# Designing a nanobody against an antibiotic biosynthesis monooxygenase

The target, an antibiotic biosynthesis monooxygenase from Actinomycetota: MLVVIARVKALPEKADELAGLLAPLAAASRGDQGCRSYEFYRDVEDPTLFCSVETWDSRADLDAHMGQSHTTDALGRLPGMVAGAPTIHAHEVSASTQVA

The starting nanobody (VHH): EVQLLESGGGLVQPGGSLRLSCAASGRTDDLASMGWFRQAPGKGREFVATIYLLIGFPYYGDSVKGRFTISRDNSKNTAYLQMNSLRAEDTAVYYCAAGLKLSSKHKSPSVYDYWGQGTQVTVSS

Here is the predicted structure of the unmutated complex.
Amino acid sequence: MLVVIARVKALPEKADELAGLLAPLAAASRGDQGCRSYEFYRDVEDPTLFCSVETWDSRADLDAHMGQSHTTDALGRLPGMVAGAPTIHAHEVSASTQVA
Amino acid sequence: EVQLLESGGGLVQPGGSLRLSCAASGRTDDLASMGWFRQAPGKGREFVATIYLLIGFPYYGDSVKGRFTISRDNSKNTAYLQMNSLRAEDTAVYYCAAGLKLSSKHKSPSVYDYWGQGTQVTVSS
């Protein structure tokens, strides 16, 4: 199982437009093979910062998702909206336990 | 227009390594991906690897996965292919390709807009 965290910063004038791009991406991504969860969040202290928290069954499922048309279309629209390259980290997890 | 120039090809023994480079020049700001295809004599172009330039996310062909690594340096408009554990079957002309748009069909040559002239890789004992 993978936990994936993506971070991206919008240009100040593009933050709402970026949110409008990321919301449908999250919705479509939840339908991808092996996607257990996919949510984008907007930072409460800096409204230009966005973060996804995603869970995937396998690296192969994540790799397939990165090639889906909803993903490639969204990535292709980012250069005009973002202050720099997004970062995406995958964390391999052996166990997940609810503590609260 | 974009021009692609491959370098780093050559003769190597089985099990050896080579590093290919592809330098892009011209109007490179709009490139979305760079990648590599290879063509052995009498065969079509086979997908080797591609990388999304913005985020550095790579894809590999099944025959090279685990042995080859694609990377890029956006400040130099250059993609690299590190080829390890080379086999006789890797012998081919390697072509750099670049695309203006990302595509779900990234393993198909048809989605790439620019091509290099190719560099020969020969794996022989």
């Amino acid at each position: 199982m993978l936990v994936v965290i993506a971070r991206v910063k919008a240009l100040p004038e593009k933050a709402d437009e970026l949110a409008g791009l990321l919301a449908p991406l999250a919705a479509a991504s939840r339908g991808d093979q092996g996607c257990r969860s996919y949510e984008f969040y907007r930072d409460v202290e800096d409204p230009t910062l966005f973060c996804s928290v995603e869970t995937w069954d396998s690296r192969a499922d994540l790799d397939a998702h990165m090639g889906q048309s909803h993903t490639t279309d969204a990535l292709g629209r980012l250069p005009g909206m973002v202050a720099g390259a997004p970062t995406i980290h995958a964390h391999e997890v052996s166990a997940s336990t609810q503590v609260a | 227009e974009v021009q692609l120039l491959e370098s780093g090809g050559g003769l190597v023994q089985p099990g050896g390594s080579l590093r290919l480079s592809c330098a892009a020049s011209g109007r490179t700001d709009d490139l979305a991906s760079m990648g590599w295809f290879r063509q052995a004599p009498g065969k079509g172009r086979e997908f080797v690897a591609t990388i999304y330039l913005l985020i550095g996310f790579p894809y590999y062909g099944d025959s090279v996965k685990g042995r080859f690594t694609i990377s890029r340096d956006n400040s130099k408009n250059t993609a690299y292919l590190q080829m390890n554990s080379l086999r006789a079957e890797d012998t081919a002309v390697y072509y750099c390709a670049a695309g203006l748009k990302l595509s779900s069909k990234h393993k198909s040559p048809s989605v790439y807009d620019y091509w290099g002239q190719g560099t020969q890789v020969t794996v022989s004992s």

The site is mostly helical, running across target residues 59 to 79, with adjoining loop residues such as V82, A85 and P86. It offers a nonpolar surface around L75, L78 and P79, the charged side chains of R59 and D63, and exposed backbone near M66 and G67. Both chains are numbered sequentially, without an antibody numbering scheme.

The starting binder reaches the site through Y52, L54, I55, F57 and Y59 in CDR2 and L102 in CDR3. All structures and binding outcomes here are computer predictions, with no experimental measurement behind them. Each variant is built on and compared with the baseline, the best design so far. Changes always refer to the binder.

1. L54F with F57Y is predicted to improve binding. F54 keeps the leucine's contacts with target L78, P79, A85 and P86 and extends to V82 and G84. Y57 still lies against target M66, while its new hydroxyl allows a hydrogen bond to D63. Binder Y59 also gains a hydrogen bond to the target's M66 backbone. Wider nonpolar coverage and added polar pairing could both contribute. Both changes enter the baseline.

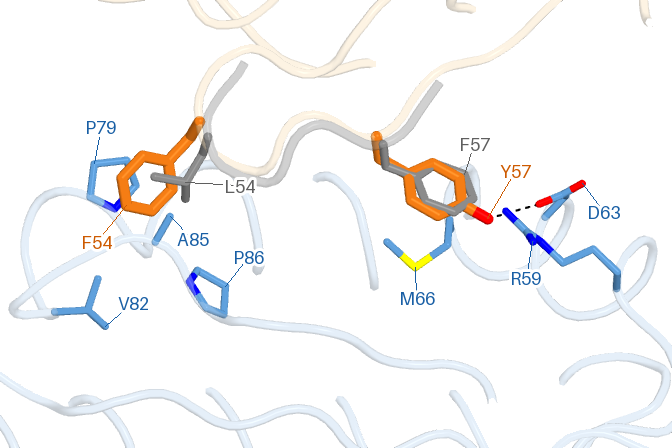
L54F and F57Y near target R59, D63, M66, P79, V82, A85 and P86, with old side chains gray, new ones orange and target residues blue. Only one of the repeated predictions is pictured each time, with dashes for its possible hydrogen bonds; the discussion ignores those that don't recur across predictions.

2. With F54H and Y57L, the modelled interface deteriorates sharply. The binder has no reliable placement, so new contacts cannot be read. Histidine is more polar than the phenylalanine that covers the target's P79 patch, and leucine lacks a hydroxyl for target D63. Either could be responsible.

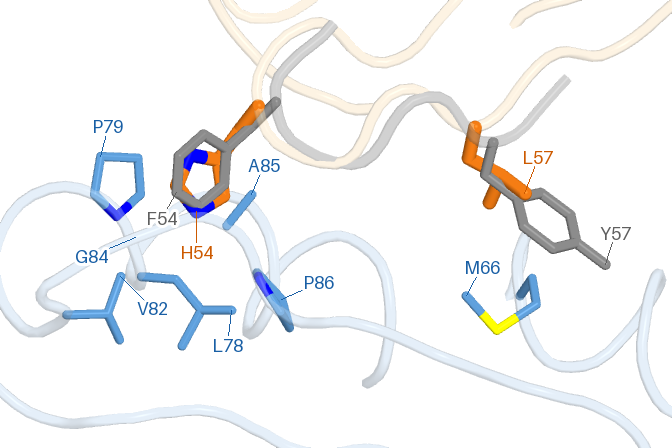
F54H and Y57L with target M66, L78, P79, V82, A85 and P86.

3. F54T and S103L together are predicted to impair binding severely. T54 only grazes target A85 and P86, and binder Y59 loses its hydrogen bond to the M66 backbone. In CDR3, L103 gives up the serine's faint contact with target T72. The likelier cause is that threonine is too short to cover the nonpolar patch.

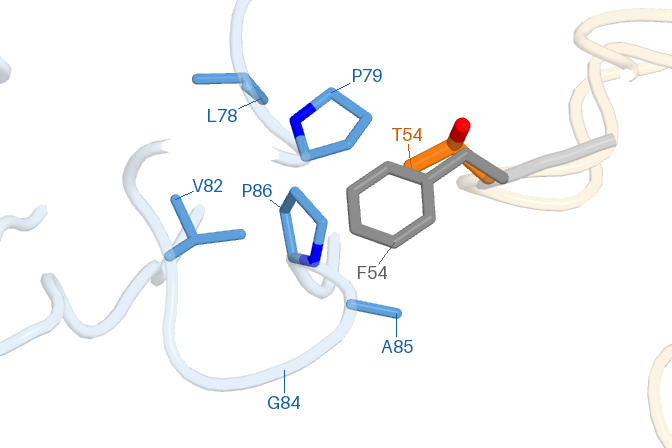
F54T beside target L78, P79, V82, G84, A85 and P86.

4. Pairing I55F with Y57N makes the modelled interface much worse. No dependable pose emerges. In the baseline, I55 fits against target L75 and P86, where a rigid ring may be too bulky. Asparagine can form hydrogen bonds but may be too short to replace tyrosine at target D63 and M66.

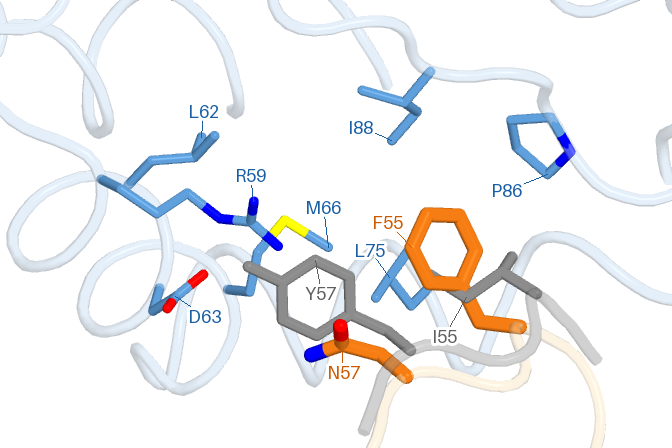
I55F and Y57N among target R59, L62, D63, M66, L75, P86 and I88.

5. A large loss of predicted binding follows F54D with S103Y. D54 retains just a trace of contact with target A85, and a small charged group is a poor chemical match for this nonpolar surface. Y103 only brushes target T72, as serine did. Binder Y59 gains contact with target D63, evidently too little to compensate.

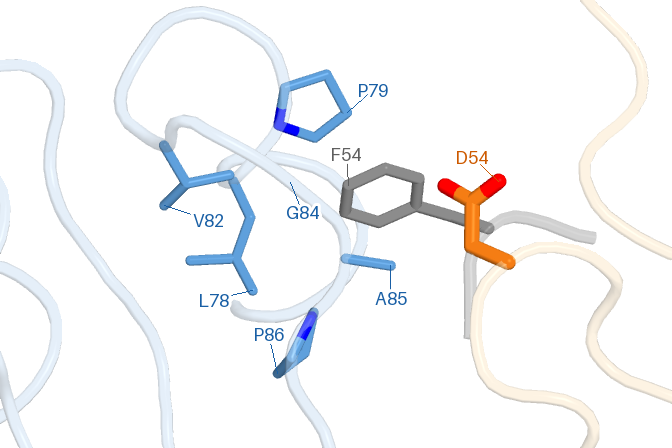
F54D facing target L78, P79, V82, G84, A85 and P86.

6. Under F54G and Y57F, the modelled interface deteriorates greatly. The pose is too uncertain to interpret. Glycine removes the side chain covering the target's P79 patch, and phenylalanine removes the hydroxyl that bonds to D63. Since the starting design already has F57, suspicion falls mainly on glycine.

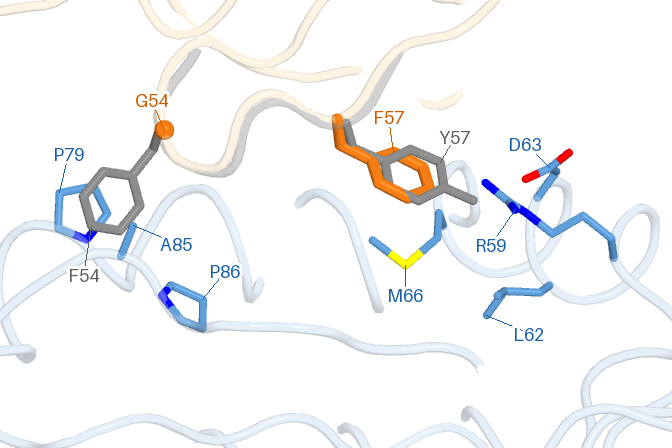
F54G and Y57F, overlaid on the baseline's pose, with target R59, D63, M66, P79, A85 and P86.

7. Y59L with S104R leaves predicted binding about the same. Binder Y59 hydrogen-bonds to the backbone of target D63, M66 and G67, whereas leucine simply rests against D63. R104, like serine, contacts target S69. Binder Y52 gains contact with target M66, and Y57 a hydrogen bond to target R59, which may offset the losses. The baseline stays.

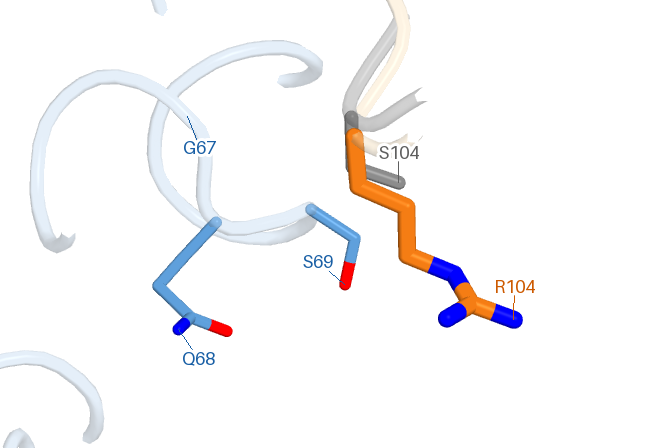
S104R next to target G67, Q68 and S69.

8. The combination of Y59G and S103D has little effect on the modelled interface's quality. G59 makes no lasting contact, D103 remains at the fringe of target T72, and binder Y52 again settles against target M66. Despite its hydrogen bonds, the tyrosine at binder position 59 appears dispensable. Neither change is kept.

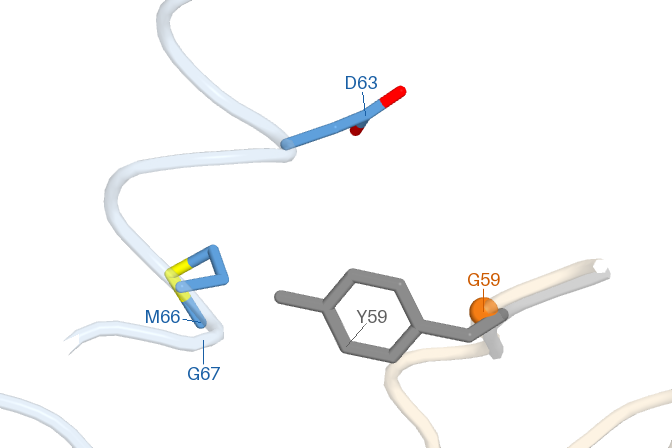
Y59G near target D63, M66 and G67.

9. Y52F plus S103Y is predicted to impair binding substantially. F52 still meets target L75 and adds T72, but without a hydroxyl it cannot hydrogen-bond to the M66 backbone. Y103 makes only glancing contact with target T72. The lost bond is a plausible cause, although the change at 103 may contribute.

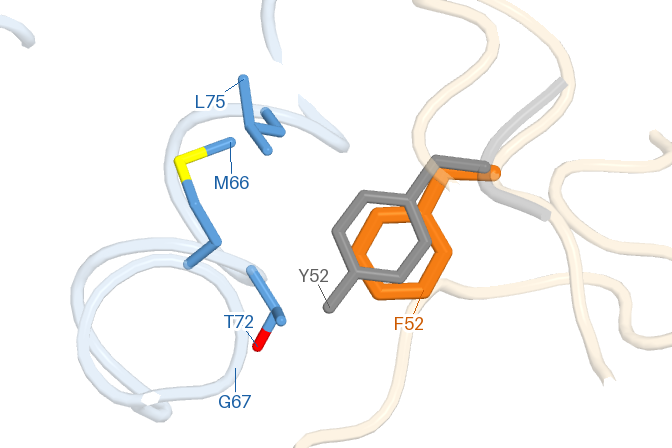
Y52F with target M66, G67, T72 and L75.

10. The modelled interface deteriorates markedly with Y57H and S103R. H57 stays against target M66 but makes no hydrogen bond to D63, perhaps because its polar atoms cannot reach as far as a tyrosine hydroxyl. R103 finds no stable partner, losing the serine's light contact with target T72.

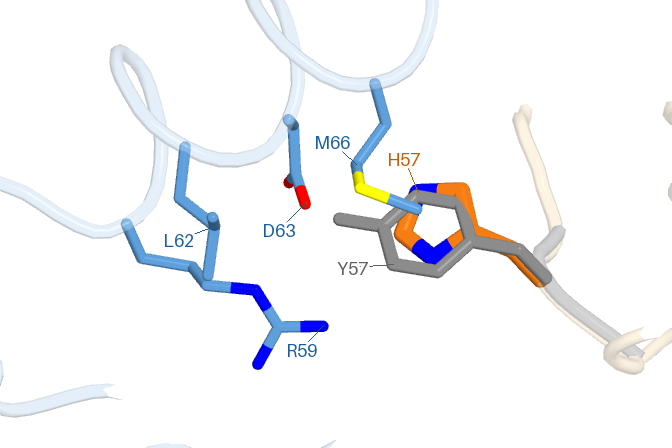
Y57H beside target R59, L62, D63 and M66.

11. Y59L, now with S108E, is predicted to improve binding. Binder L59 again trades backbone hydrogen bonds for contact with target D63, and Y52 gains contact with target M66. Position 108 in CDR3 has no persistent target contact as either serine or glutamate. The contacts do not explain why this pair outperforms variant 7, which shares Y59L. Both changes join the baseline.

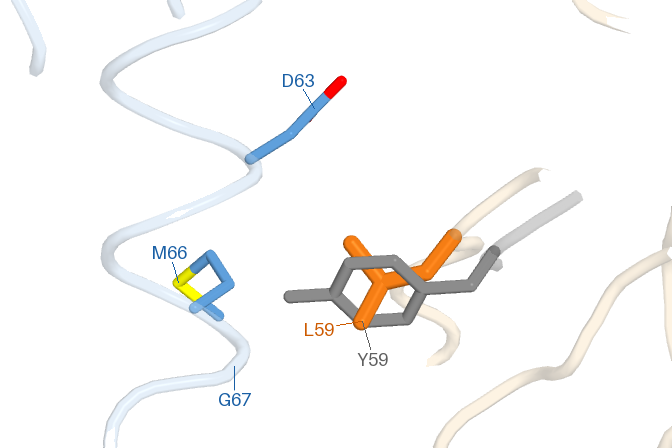
Y59L near target D63, M66 and G67.

12. When Y52F is combined with S104Y, the modelled interface deteriorates. F52 touches target T72 and L75 but loses both the hydrogen bond and the packing with M66. Y104 contacts target Q68 and S69 just as serine does in the new baseline, so the missing hydroxyl at 52 is the more apparent explanation.

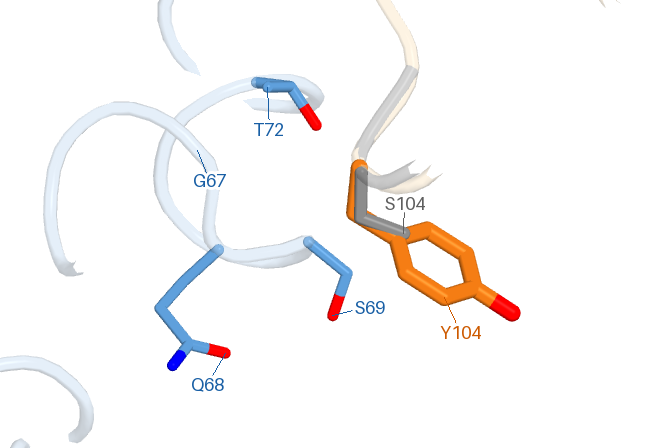
S104Y alongside target G67, Q68, S69 and T72.

13. Y52A and S104A are predicted to impair binding. Alanine at 52 holds no regular contact with the target, giving up M66 and L75, while A104 keeps target S69 but loses Q68. Both side chains shrink, and the greater loss of contact is at 52.

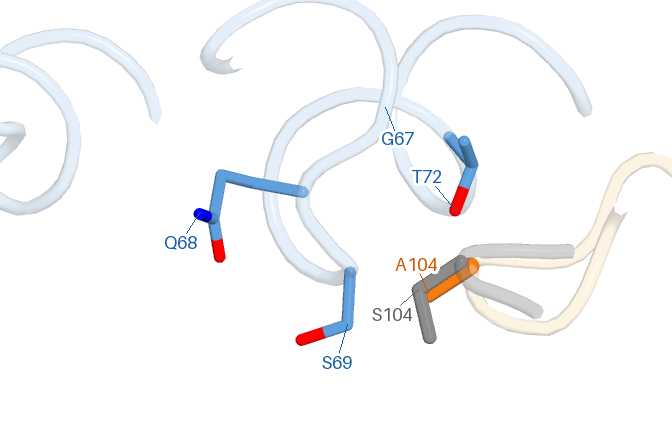
S104A with target G67, Q68, S69 and T72.

14. With Y52V and S104A, predicted binding falls steeply. V52 scarcely reaches target L75, and A104 only skims G67, Q68, S69 and T72. This differs from variant 13 only at 52, so valine fares worse there than alanine. Its branched shape may disturb the loop, although the contacts do not establish that.

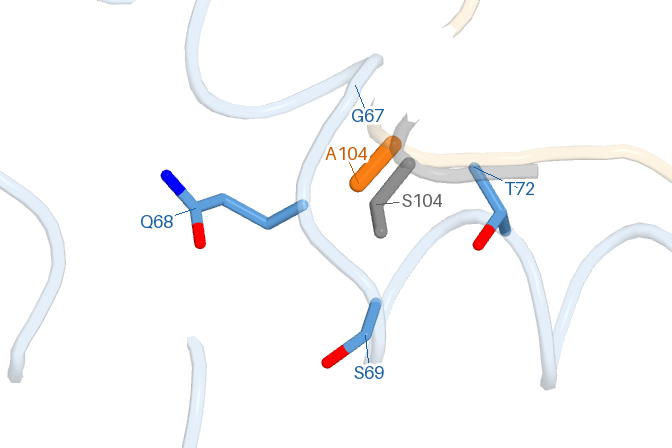
S104A beside target G67, Q68, S69 and T72.

15. The modelled interface deteriorates on making I55T and L59I. T55 keeps target P86 but loses L75, as might be expected of a shorter, more polar side chain. Binder I59 leaves target D63 and just brushes G67. Because position 59 tolerates glycine in variant 8, the change at 55 is the stronger suspect.

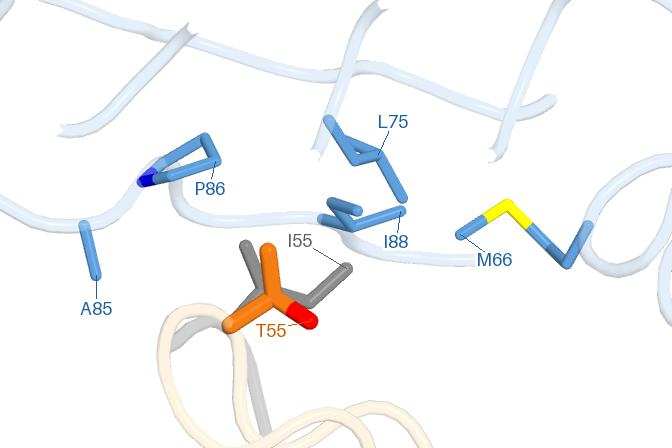
I55T among target M66, L75, A85, P86 and I88.

16. L59H with S104L is predicted to impair binding considerably. Yet binder H59 hydrogen-bonds to the backbone of target D63 and lies against D63 and M66. L104 shifts from target Q68 and S69 to G67 and Q68. These contacts offer no clear explanation, and they show that an added hydrogen bond need not mean a better design.

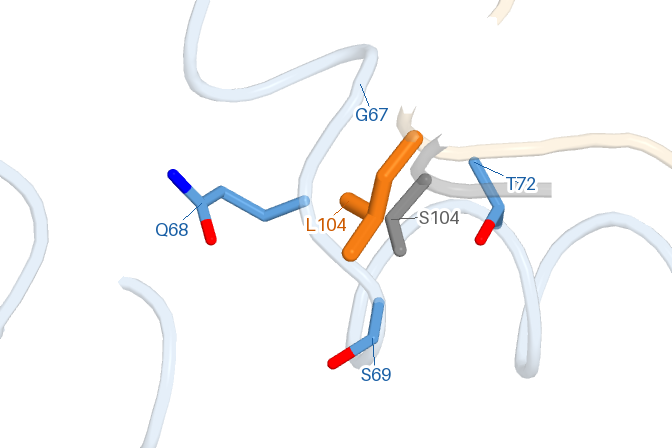
S104L near target G67, Q68, S69 and T72.

17. L102F and S104R bring a large deterioration in the modelled interface. F102 keeps target T72 but loses L75. R104 replaces the serine's contacts with a backbone-to-backbone hydrogen bond to target G67, and binder Y57 gains contact with target L62. Since S104R is tolerated in variant 7, a poor fit of the ring at 102 seems likelier.

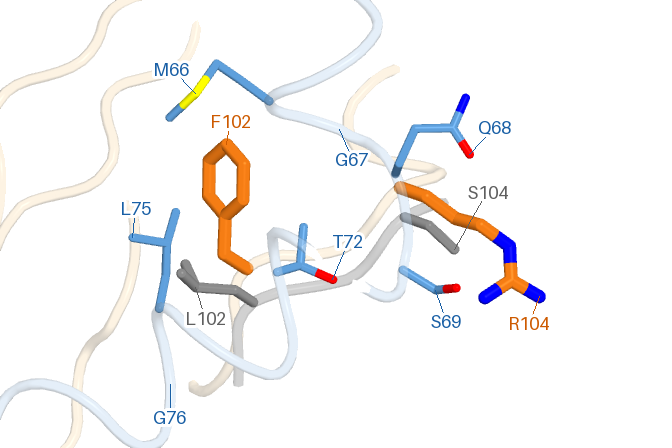
L102F and S104R with target M66, G67, Q68, S69, T72, L75 and G76.

18. Y57E together with S103H is predicted to impair binding heavily. The binder cannot be placed with any certainty. In this baseline, Y57 hydrogen-bonds to target R59 and D63 and covers M66, while S103 lightly touches target G67 and T72. Glutamate might pair with the arginine, but it could repel D63 and has no ring to offer M66.

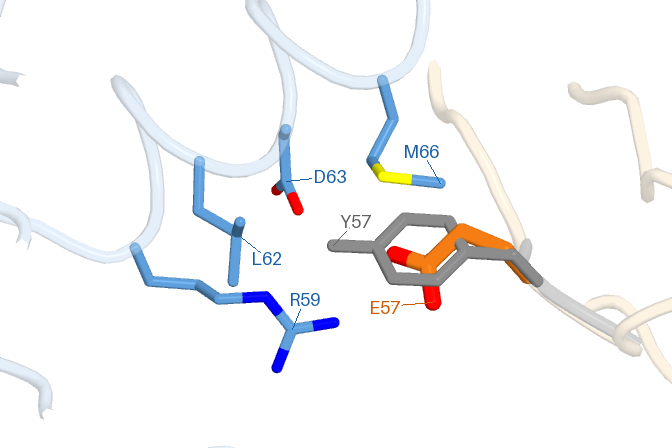
Y57E facing target R59, L62, D63 and M66.

19. For Y52F with S103G, the modelled interface deteriorates strongly. F52 once more contacts target T72 and L75 while losing M66. G103 keeps the serine's marginal contacts with target G67 and T72, though it may loosen CDR3. Y52F accompanies a decline with each partner tested, which suggests that the hydroxyl matters.

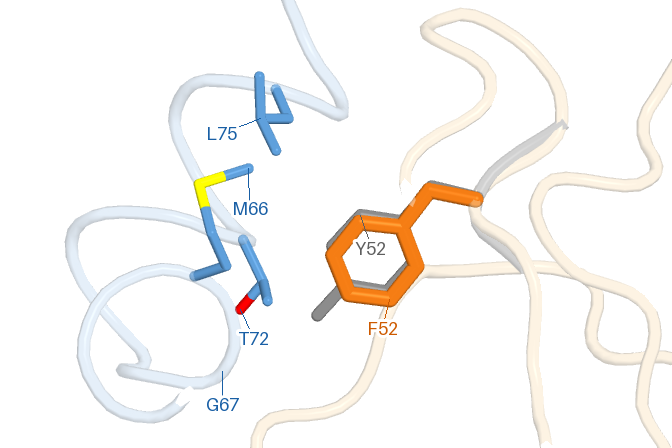
Y52F among target M66, G67, T72 and L75.

The best design overall is variant 11, which carries L54F, F57Y, Y59L and S108E. Its interface is modelled with confidence, and it is predicted to bind far better than the starting nanobody.

Its sequence: EVQLLESGGGLVQPGGSLRLSCAASGRTDDLASMGWFRQAPGKGREFVATIYLFIGYPLYGDSVKGRFTISRDNSKNTAYLQMNSLRAEDTAVYYCAAGLKLSSKHKEPSVYDYWGQGTQVTVSS

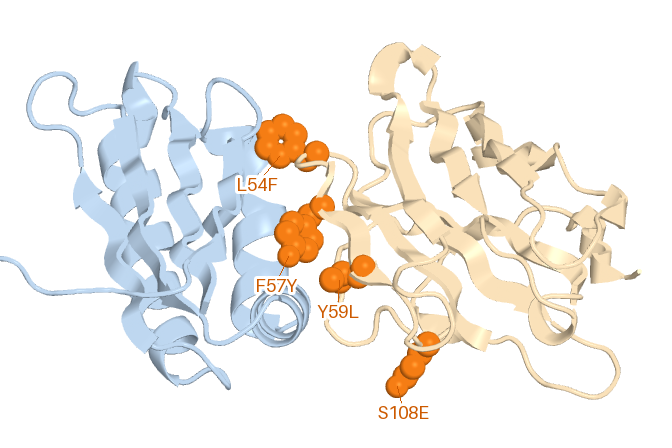
The final complex, with the target pale blue, the binder pale orange and side chains that differ from the start shown as orange spheres.

For this target, the predictions favor an interface carried mainly by CDR2. Binder position 54 suits a large nonpolar side chain, with phenylalanine covering target L78, P79, V82, A85 and P86. Tyrosine is favored at 52, where it bonds to the target's M66 backbone and lies against M66 and L75, and at 57, where it bonds to target R59 and D63 and covers M66. Medium-sized aliphatic residues, I55 and L102, complete the packing around target L75.

At the margins, the preferred design has leucine at binder position 59, serines at 103 and 104, and glutamate at 108, which has no evident contact role. Because every variant combines changes, these individual preferences remain inferences. The predictions argue against small, polar or charged residues at 54, replacing the tyrosine at 52 or 57, threonine at 55, and aromatic rings at 55 or 102.